The starting design was a 115-residue nanobody (VHH) that sat against a largely helical patch of flagellin from Paenibacillus, touching it with all three CDRs and part of the framework.

Target sequence: MGSNRLAGIRKFITNEKERTLSNIRNGTIGKEQATGSLNTLYQLAADIQDIHYMKEISSTIALLRSASDNWQRQGALLSQTIDSAAYRPGIK

Starting nanobody: QVQLQESGGGLVQAGGSLRLSCAASGSISGVYGMTWYRQAPGKQREWVATMFSDGITLYASSVEGRFTLSRDNAKNTVYLQMNSLKPEDTAVYYCNLHDYSGEYWGQGTQVTVSS

Predicted structure:
Amino acid sequence: MGSNRLAGIRKFITNEKERTLSNIRNGTIGKEQATGSLNTLYQLAADIQDIHYMKEISSTIALLRSASDNWQRQGALLSQTIDSAAYRPGIK
Amino acid sequence: QVQLQESGGGLVQAGGSLRLSCAASGSISGVYGMTWYRQAPGKQREWVATMFSDGITLYASSVEGRFTLSRDNAKNTVYLQMNSLKPEDTAVYYCNLHDYSGEYWGQGTQVTVSS
């Protein structure tokens, strides 16, 4: 007696997350738009009480934040020393 | 707790190839992504590439087309295939794992590309 009626919703979440990431990769949307879309998908996962998808979407948002775009690694953004210091390798 | 181990670094001539591995062990949640960073002496850490939990990949523009991520889920290992290496790729390469419970770092593997 699974929640097969929820399988369509889970597929929608998966497909939309993949589409959002692909749109970042191909330049169609920016990081801020992608984060907004992912937050909406997080809310949908929470509404259906799917803890697995909530965790997956949260991890995706964190990874997207850490992934470089021009604000993180280009010269105009290199002045953000606090972010760099917080992620030094080997810090326990 | 998760432990990460990088391997596969070394000395290679420009134009050559290396494959880095990042193997994860310990209590992995089963939903995770992995990121490669690199740091050259005297420079800030630079993002290289990310594989998300569903397998979608993003690459820094400086490595796009030359570097490729892949994953072996049975071994909880992500690979970074580095082709057409340039001296500018010389750095210590670090893998980083995100799951919902935390962020974990490996100790790094040295890649040196000679001209």

All structures and changes in binding described here came from computation, and none was measured.

CDR2 supplied most of the hydrophobic contact. Binder Phe52 lay among target Leu21, Thr60, Leu63 and Leu64, with binder Thr50, Ile56 and Leu58 covering nearby surface. Binder Asp54 formed a salt bridge with target Lys17 but was also close to the negative charges of target Glu18 and Glu56. Framework residues Tyr37 and Trp47 met the target from Ser66 to Ser68, while Val31 in CDR1 and His98 and Tyr100 in CDR3 rested along the target helix between Lys55 and Leu63. Each candidate was built on, and compared with, the best design up to that point, called the parent sequence.

Predicted binding to the target improved after Y100L. The CDR3 tyrosine had leaned on target Lys55 alone, whereas the leucine, in a shifted pose, reached target His52, Lys55 and Glu56. The smaller side chain may have fitted more closely against the carbon portions of these polar residues. Binder Trp47 also gained contact with target Ser66, and the replacement was kept.

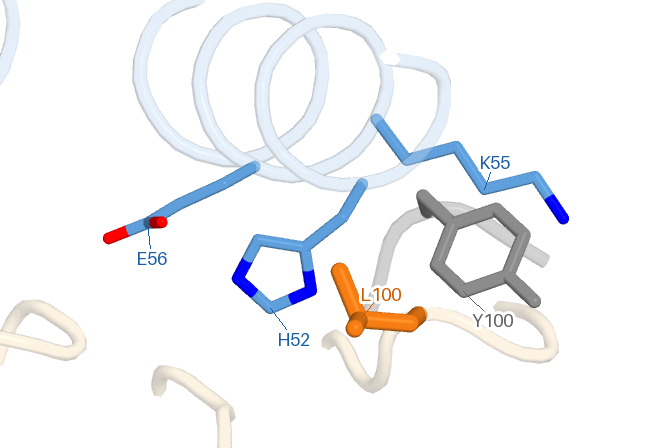
Y100L beside target His52, Lys55 and Glu56, with the old side chain in gray, the new one in orange and the target residues in blue. In every panel, a dashed line is a polar contact in that particular model; the text follows the consensus of the predictions, so the two can differ.

I56T was a large predicted loss for binding. Ile56 in CDR2 had rested on target Leu21, and with threonine there the nanobody could not be placed reliably. Trading a hydrophobic side chain for a smaller, polar one may have removed support that this parent sequence depended on. The candidate was dropped.

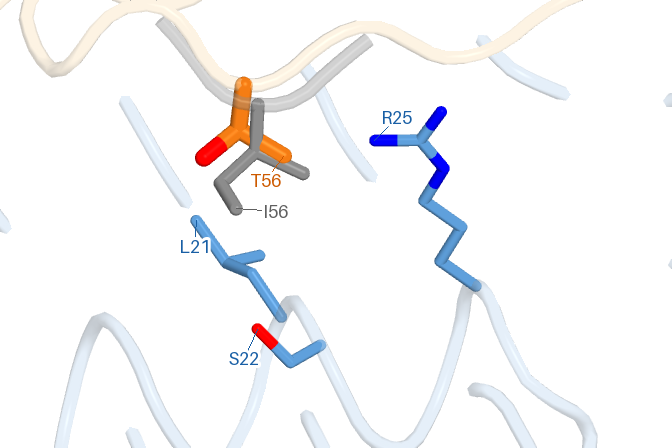
I56T with target Leu21, Ser22 and Arg25.

Checked in silico, Y32L looked like an upgrade. Tyr32 in CDR1 had made no consistent contact, but Leu32 settled against target Glu56 and Ser59, on the helix already touched by binder Leu100. This extra foothold probably explained the gain, and Y32L joined Y100L in the parent sequence.

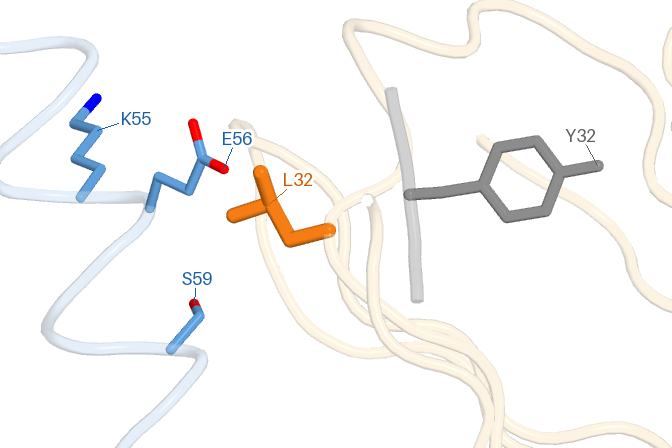
Y32L with target Lys55, Glu56 and Ser59.

Introduced into the parent sequence, T50P produced a large loss in computed binding. Thr50, at the start of CDR2, had touched target Leu63, and the proline candidate had no dependable pose. Proline lacks a backbone NH and restricts backbone angles, so it may have distorted the strand leading into the loop. Threonine stayed.

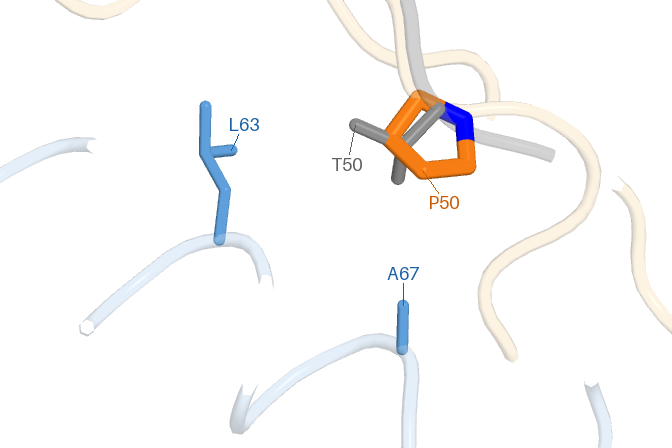
T50P with target Leu63 and Ala67.

Modelled binding after I56T, this time with Y32L present, was on par with that of the parent sequence. Binder Ile56 had contacted target Leu21 and Arg25, and threonine kept only Leu21. The pose moved, and binder Asp54 lost its salt bridge to target Lys17. The added CDR1 contact may have made the replacement easier to tolerate than before, but it brought no advantage and was not kept.

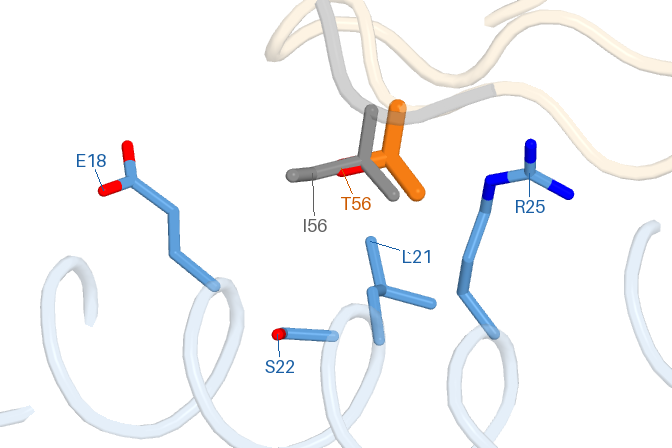
I56T with target Glu18, Leu21, Ser22 and Arg25.

Predicted binding was reduced after L58F. Leu58 in CDR2 had lain against target Ile24 and Arg25. Phenylalanine kept both and added target Leu21, while binder Tyr37 gained packing against target Ser66. The contacts therefore did not explain the loss, although the ring may have pushed the nanobody into a less favorable fit as the pose shifted. Leucine was retained.

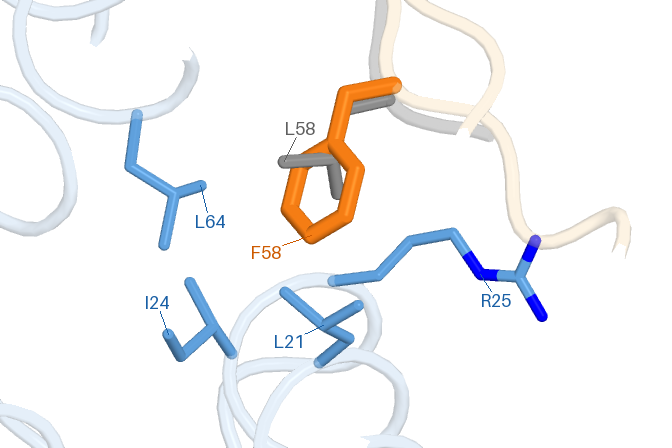
L58F with target Leu21, Ile24, Arg25 and Leu64.

F52L/I56S/L58D was a heavy loss for modelled binding and was discarded. These CDR2 positions had together covered target Leu21, Ile24, Arg25, Thr60 and Leu63, and no reliable complex emerged once they changed. Serine and aspartate would offer little to the hydrophobic parts of that surface, but the effect could not be assigned to any one replacement.

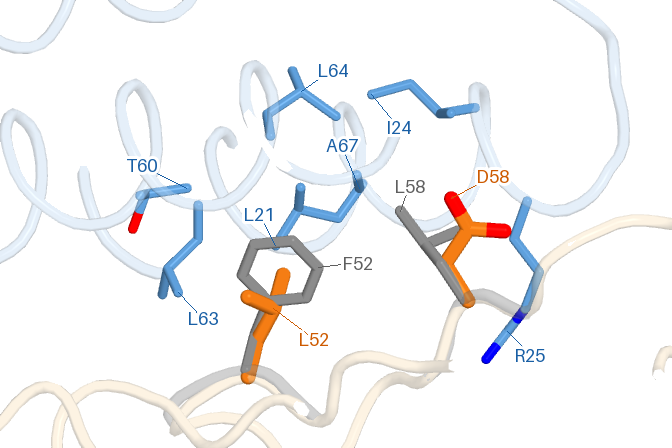
F52L and L58D with target Leu21, Ile24, Arg25, Thr60, Leu63 and Leu64.

In silico, F52W/D54E/E103V looked like a severe downgrade. Binder Phe52 had fitted against target Leu21, Thr60 and Leu63, binder Asp54 had paired with target Lys17, and Glu103 in CDR3 had made no lasting contact. The candidate could not be positioned with confidence and was set aside. Enlarging two nearby CDR2 side chains may have crowded the interface, though an indirect effect of the valine was also possible.

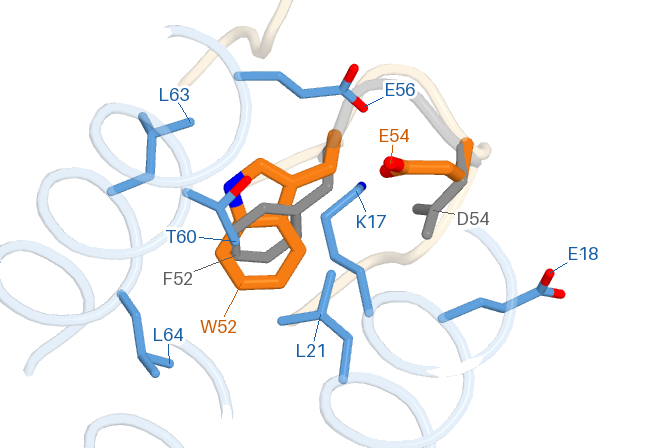
F52W and D54E with target Lys17, Glu18, Leu21, Thr60 and Leu63.

Placed in the parent sequence, F52L/I56T/L100H produced a large gain in predicted binding. The pose shifted, and binder Leu52 sat on target Leu63 and Leu64, giving up the phenylalanine's contacts with Leu21 and Thr60. Binder Thr56 left target Leu21 and both hydrogen-bonded to and lay against target Arg25. Where binder Leu100 had touched target His52 and Lys55, histidine hydrogen-bonded to His52 and also contacted target Glu56.

Unchanged residues found new partners too. Binder Asp54 exchanged its salt bridge with target Lys17 for one with Arg25 and came to rest on target Leu21, while framework Trp47 reached target Trp71. The new hydrogen bonds and altered seating plausibly worked together, but no single replacement could be credited, and I56T alone had not helped. All three were carried forward alongside Y32L.

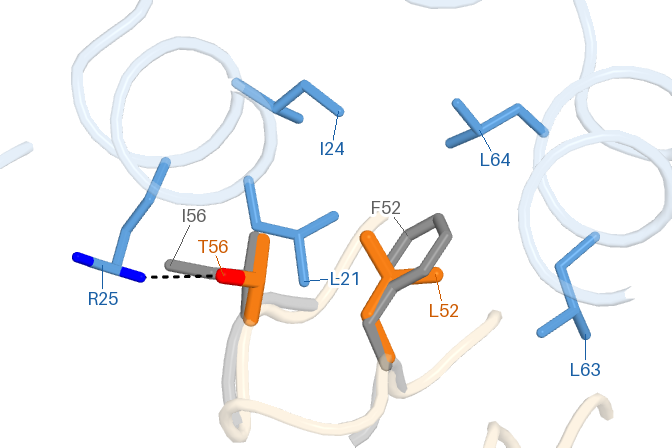
F52L and I56T with target Leu21, Ile24, Arg25, Leu63 and Leu64.

Computed binding after D54Y was far worse than that of the new parent sequence. The tyrosine touched target Glu18 and Leu21 and made a backbone hydrogen bond with target Arg25, but the aspartate's salt bridge to that arginine was gone. As the nanobody moved, its Thr56 lost the hydrogen bond to Arg25 and its Leu58 left target Ile24. A new hydrogen bond between binder Ser61 and target Asp69 apparently did not compensate, and aspartate stayed.

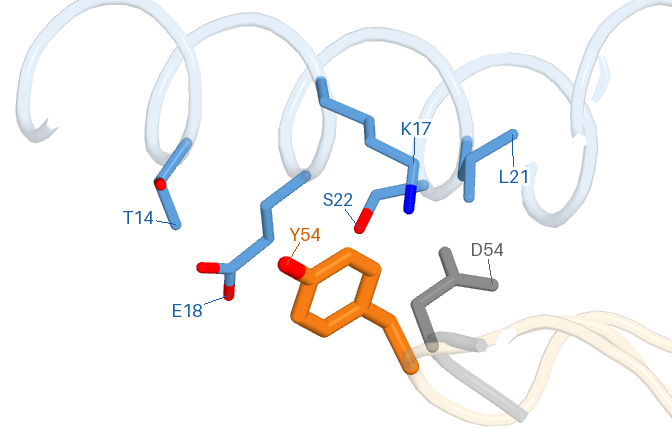
D54Y with target Thr14, Lys17, Glu18, Leu21 and Ser22.

Expected binding fell sharply after D54S. Serine could not reproduce the salt bridge to target Arg25, and the candidate, which had no trustworthy pose, was dropped. Since both a large and a small neutral side chain had failed at this CDR2 position, the missing negative charge was the likeliest common cause.

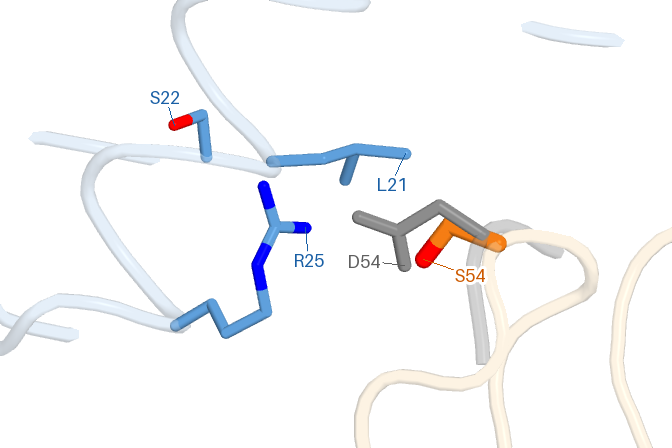
D54S with target Leu21, Ser22 and Arg25.

D54W/T56D/L58Y was a major predicted loss for binding and was not adopted. It replaced both binder side chains that held target Arg25, along with the leucine lying on target Ile24 and Trp71, and left no credible placement. A negative charge at binder position 56 did not rescue the design, at least with two bulky aromatics beside it.

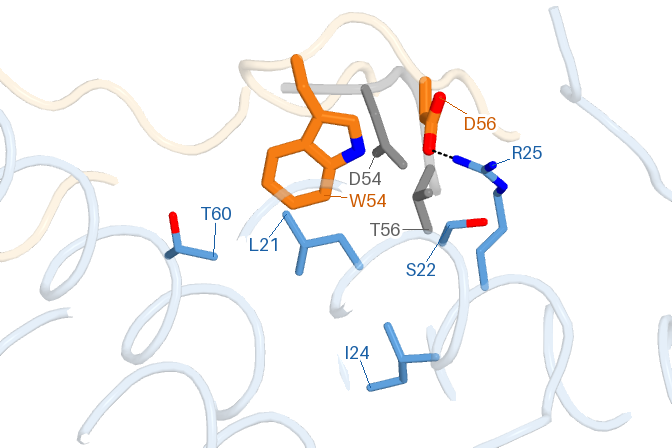
D54W and T56D with target Leu21, Ser22, Ile24, Arg25 and Thr60.

Evaluated computationally, L58I looked like a steep downgrade. Binder Leu58 had bridged target Ile24 and Trp71, whereas isoleucine reached only Trp71. In the shifted pose, binder Leu52 lost target Leu64, and binder Tyr59 lost both its backbone hydrogen bond with target Gln72 and its contact with Gln74. Isoleucine is the same size as leucine but branches nearer the backbone, which may have upset the pairing with the target strand. Leucine again stayed.

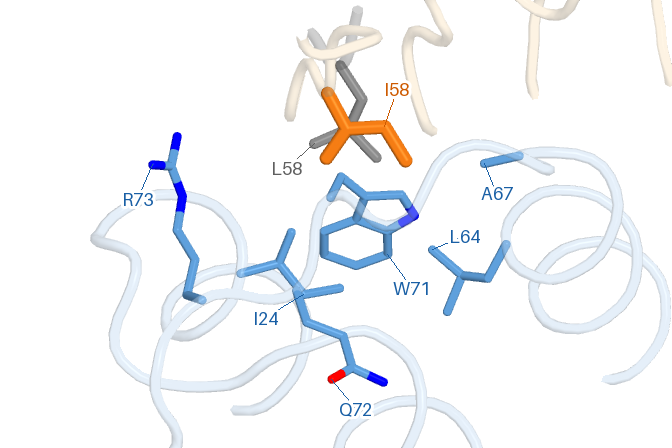
L58I with target Ile24, Leu64, Trp71 and Gln72.

Introducing L32P into the parent sequence caused a large drop in modelled binding. The CDR1 leucine had rested on target Glu56 and Ser59, and with proline the complex became uncertain. Proline probably could not reach as far and may also have bent the loop, and the candidate was rejected.

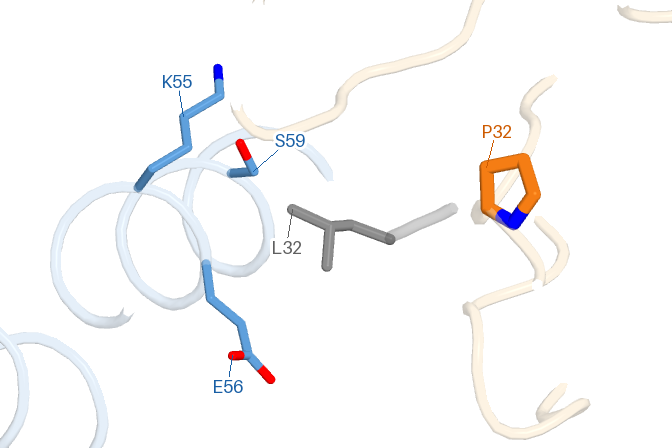
L32P with target Lys55, Glu56 and Ser59.

Predicted binding after T57Y/D99R/H100Y was much weaker than that of the parent sequence, which was retained. Binder Thr57 had hydrogen-bonded to the backbone of target Gln74, binder His100 had bonded to target His52, and binder Asp99 had only grazed target Lys55 and Ser59. No convincing pose remained. Disrupting those hydrogen bonds or bringing arginine near the positive Lys55 could each have contributed.

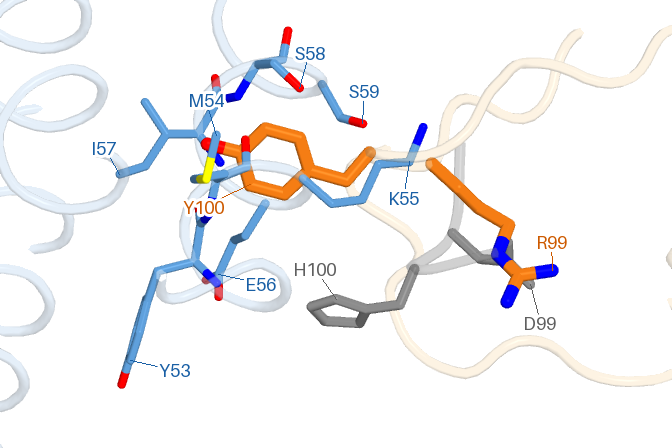
H100Y and D99R with the target stretch from Tyr53 to Ser59.

Computed binding was also reduced after T57Y alone, though less severely. The CDR2 threonine's hydrogen bond to the target Gln74 backbone gave way to glancing contacts with target Gln72, Arg73 and Gly75, and binder Leu58 lost target Ile24. Tyrosine's hydroxyl presumably lay too far out to do the same job, so threonine was kept.

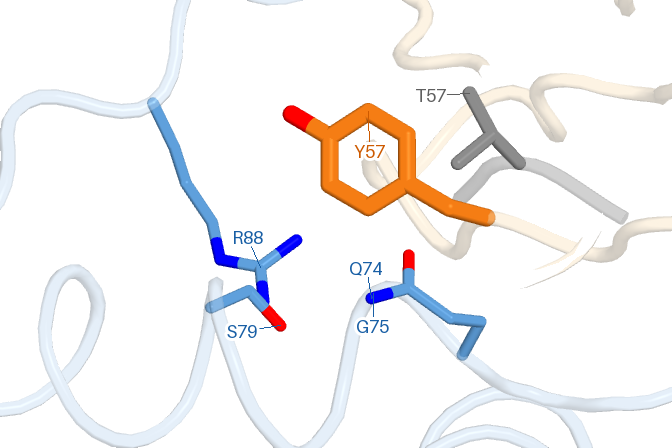
T57Y with target Gln74, Gly75, Ser79 and Arg88.

G33L was a large loss for predicted binding. Gly33 in CDR1 had just brushed target Leu63, and the leucine candidate could not be seated reliably. There may have been no room for a bulky side chain, or the loop may have needed glycine's backbone freedom. Glycine remained.

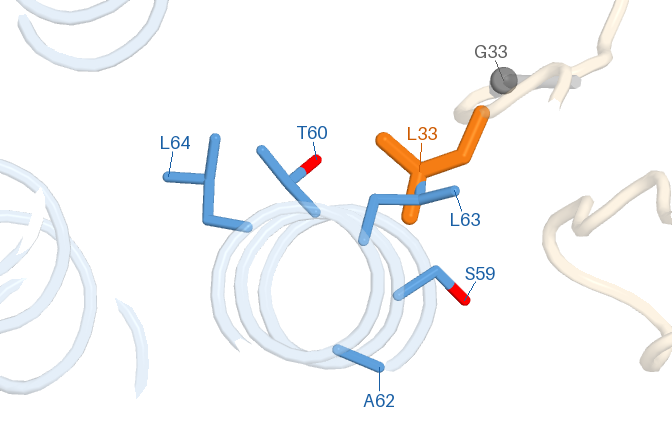
G33L with target Ser59, Thr60, Ala62, Leu63 and Leu64.

When modelled, T56S/H100L/S101A looked like a major downgrade and was dropped. Binder Thr56 and His100 had hydrogen-bonded to target Arg25 and His52 respectively, while Ser101 in CDR3 had no regular partner. The candidate had no well-defined pose. Serine lacks threonine's methyl group for packing, and leucine, though earlier an improvement on tyrosine, cannot make histidine's hydrogen bond. The share due to each replacement remained unknown.

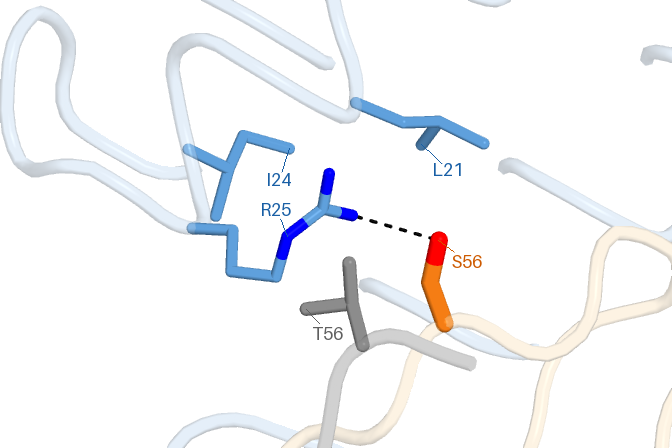
T56S with target Leu21, Ile24 and Arg25.

Added to the parent sequence, T50F/L58V/H100R produced a large loss in expected binding and was not kept. The original side chains had met target Leu63, the Ile24 and Trp71 pair, and the His52 and Glu56 pair respectively, and no reliable arrangement replaced them. Crowding by phenylalanine, valine's shorter reach and the loss of histidine's hydrogen bond were all possible causes.

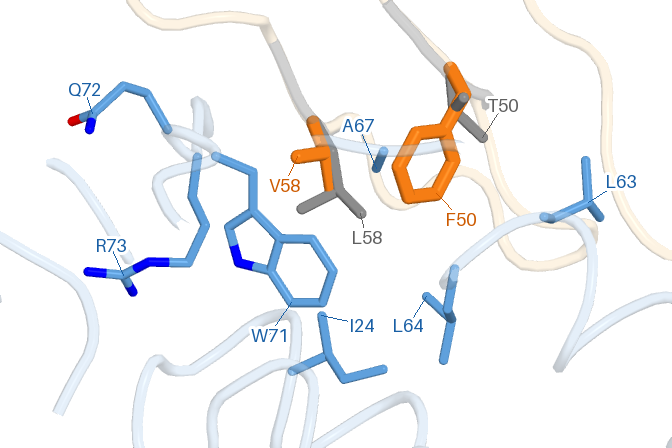
L58V and T50F with target Ile24, Leu63, Leu64, Ala67 and Trp71.

The best design overall carried Y32L/F52L/I56T/Y100H relative to the start. It was predicted to bind far better than the starting nanobody, with a confidently modelled interface.

Final nanobody: QVQLQESGGGLVQAGGSLRLSCAASGSISGVLGMTWYRQAPGKQREWVATMLSDGTTLYASSVEGRFTLSRDNAKNTVYLQMNSLKPEDTAVYYCNLHDHSGEYWGQGTQVTVSS

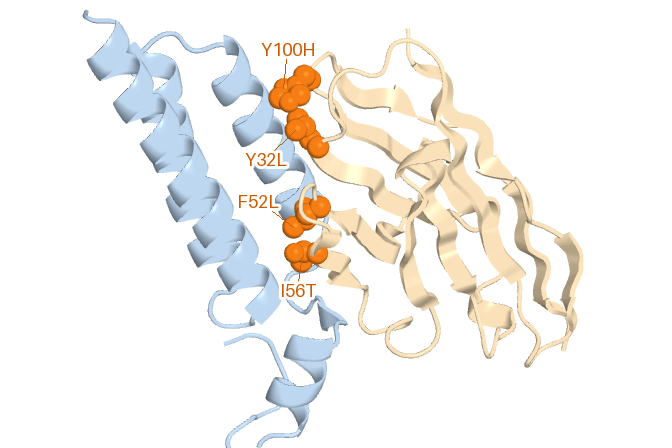
The final complex, with flagellin in pale blue, the nanobody in pale orange and the side chains that differ from the start as orange spheres.

Taken together, the predictions favored a binder that covered the target's hydrophobic patch with modestly sized side chains and surrounded them with well-placed polar groups. CDR2 carried much of the interface, with Thr50 and Leu52 on target Leu63, Leu52 also on target Leu64, and Leu58 spanning target Ile24 and Trp71. Target Arg25 was best served by a negative charge at binder position 54, accompanied by a hydrogen-bonding threonine at 56. Binder Thr57 and the backbone of Tyr59 fastened onto the target strand at Gln74 and Gln72. Along the target helix from His52 to Leu63, the favored design had an aliphatic Leu32, His98 for packing and a hydrogen-bonding His100, while framework Tyr37 and Trp47 held the target around Ser66 and the following loop.

The predictions argued against neutral replacements for binder Asp54, proline at binder positions 32 and 50, bulky side chains at 33 and 57, and even conservative substitutes for Leu58. More contacts did not always mean better predicted binding, and a replacement that was harmful or neutral alone could still belong to a favored combination.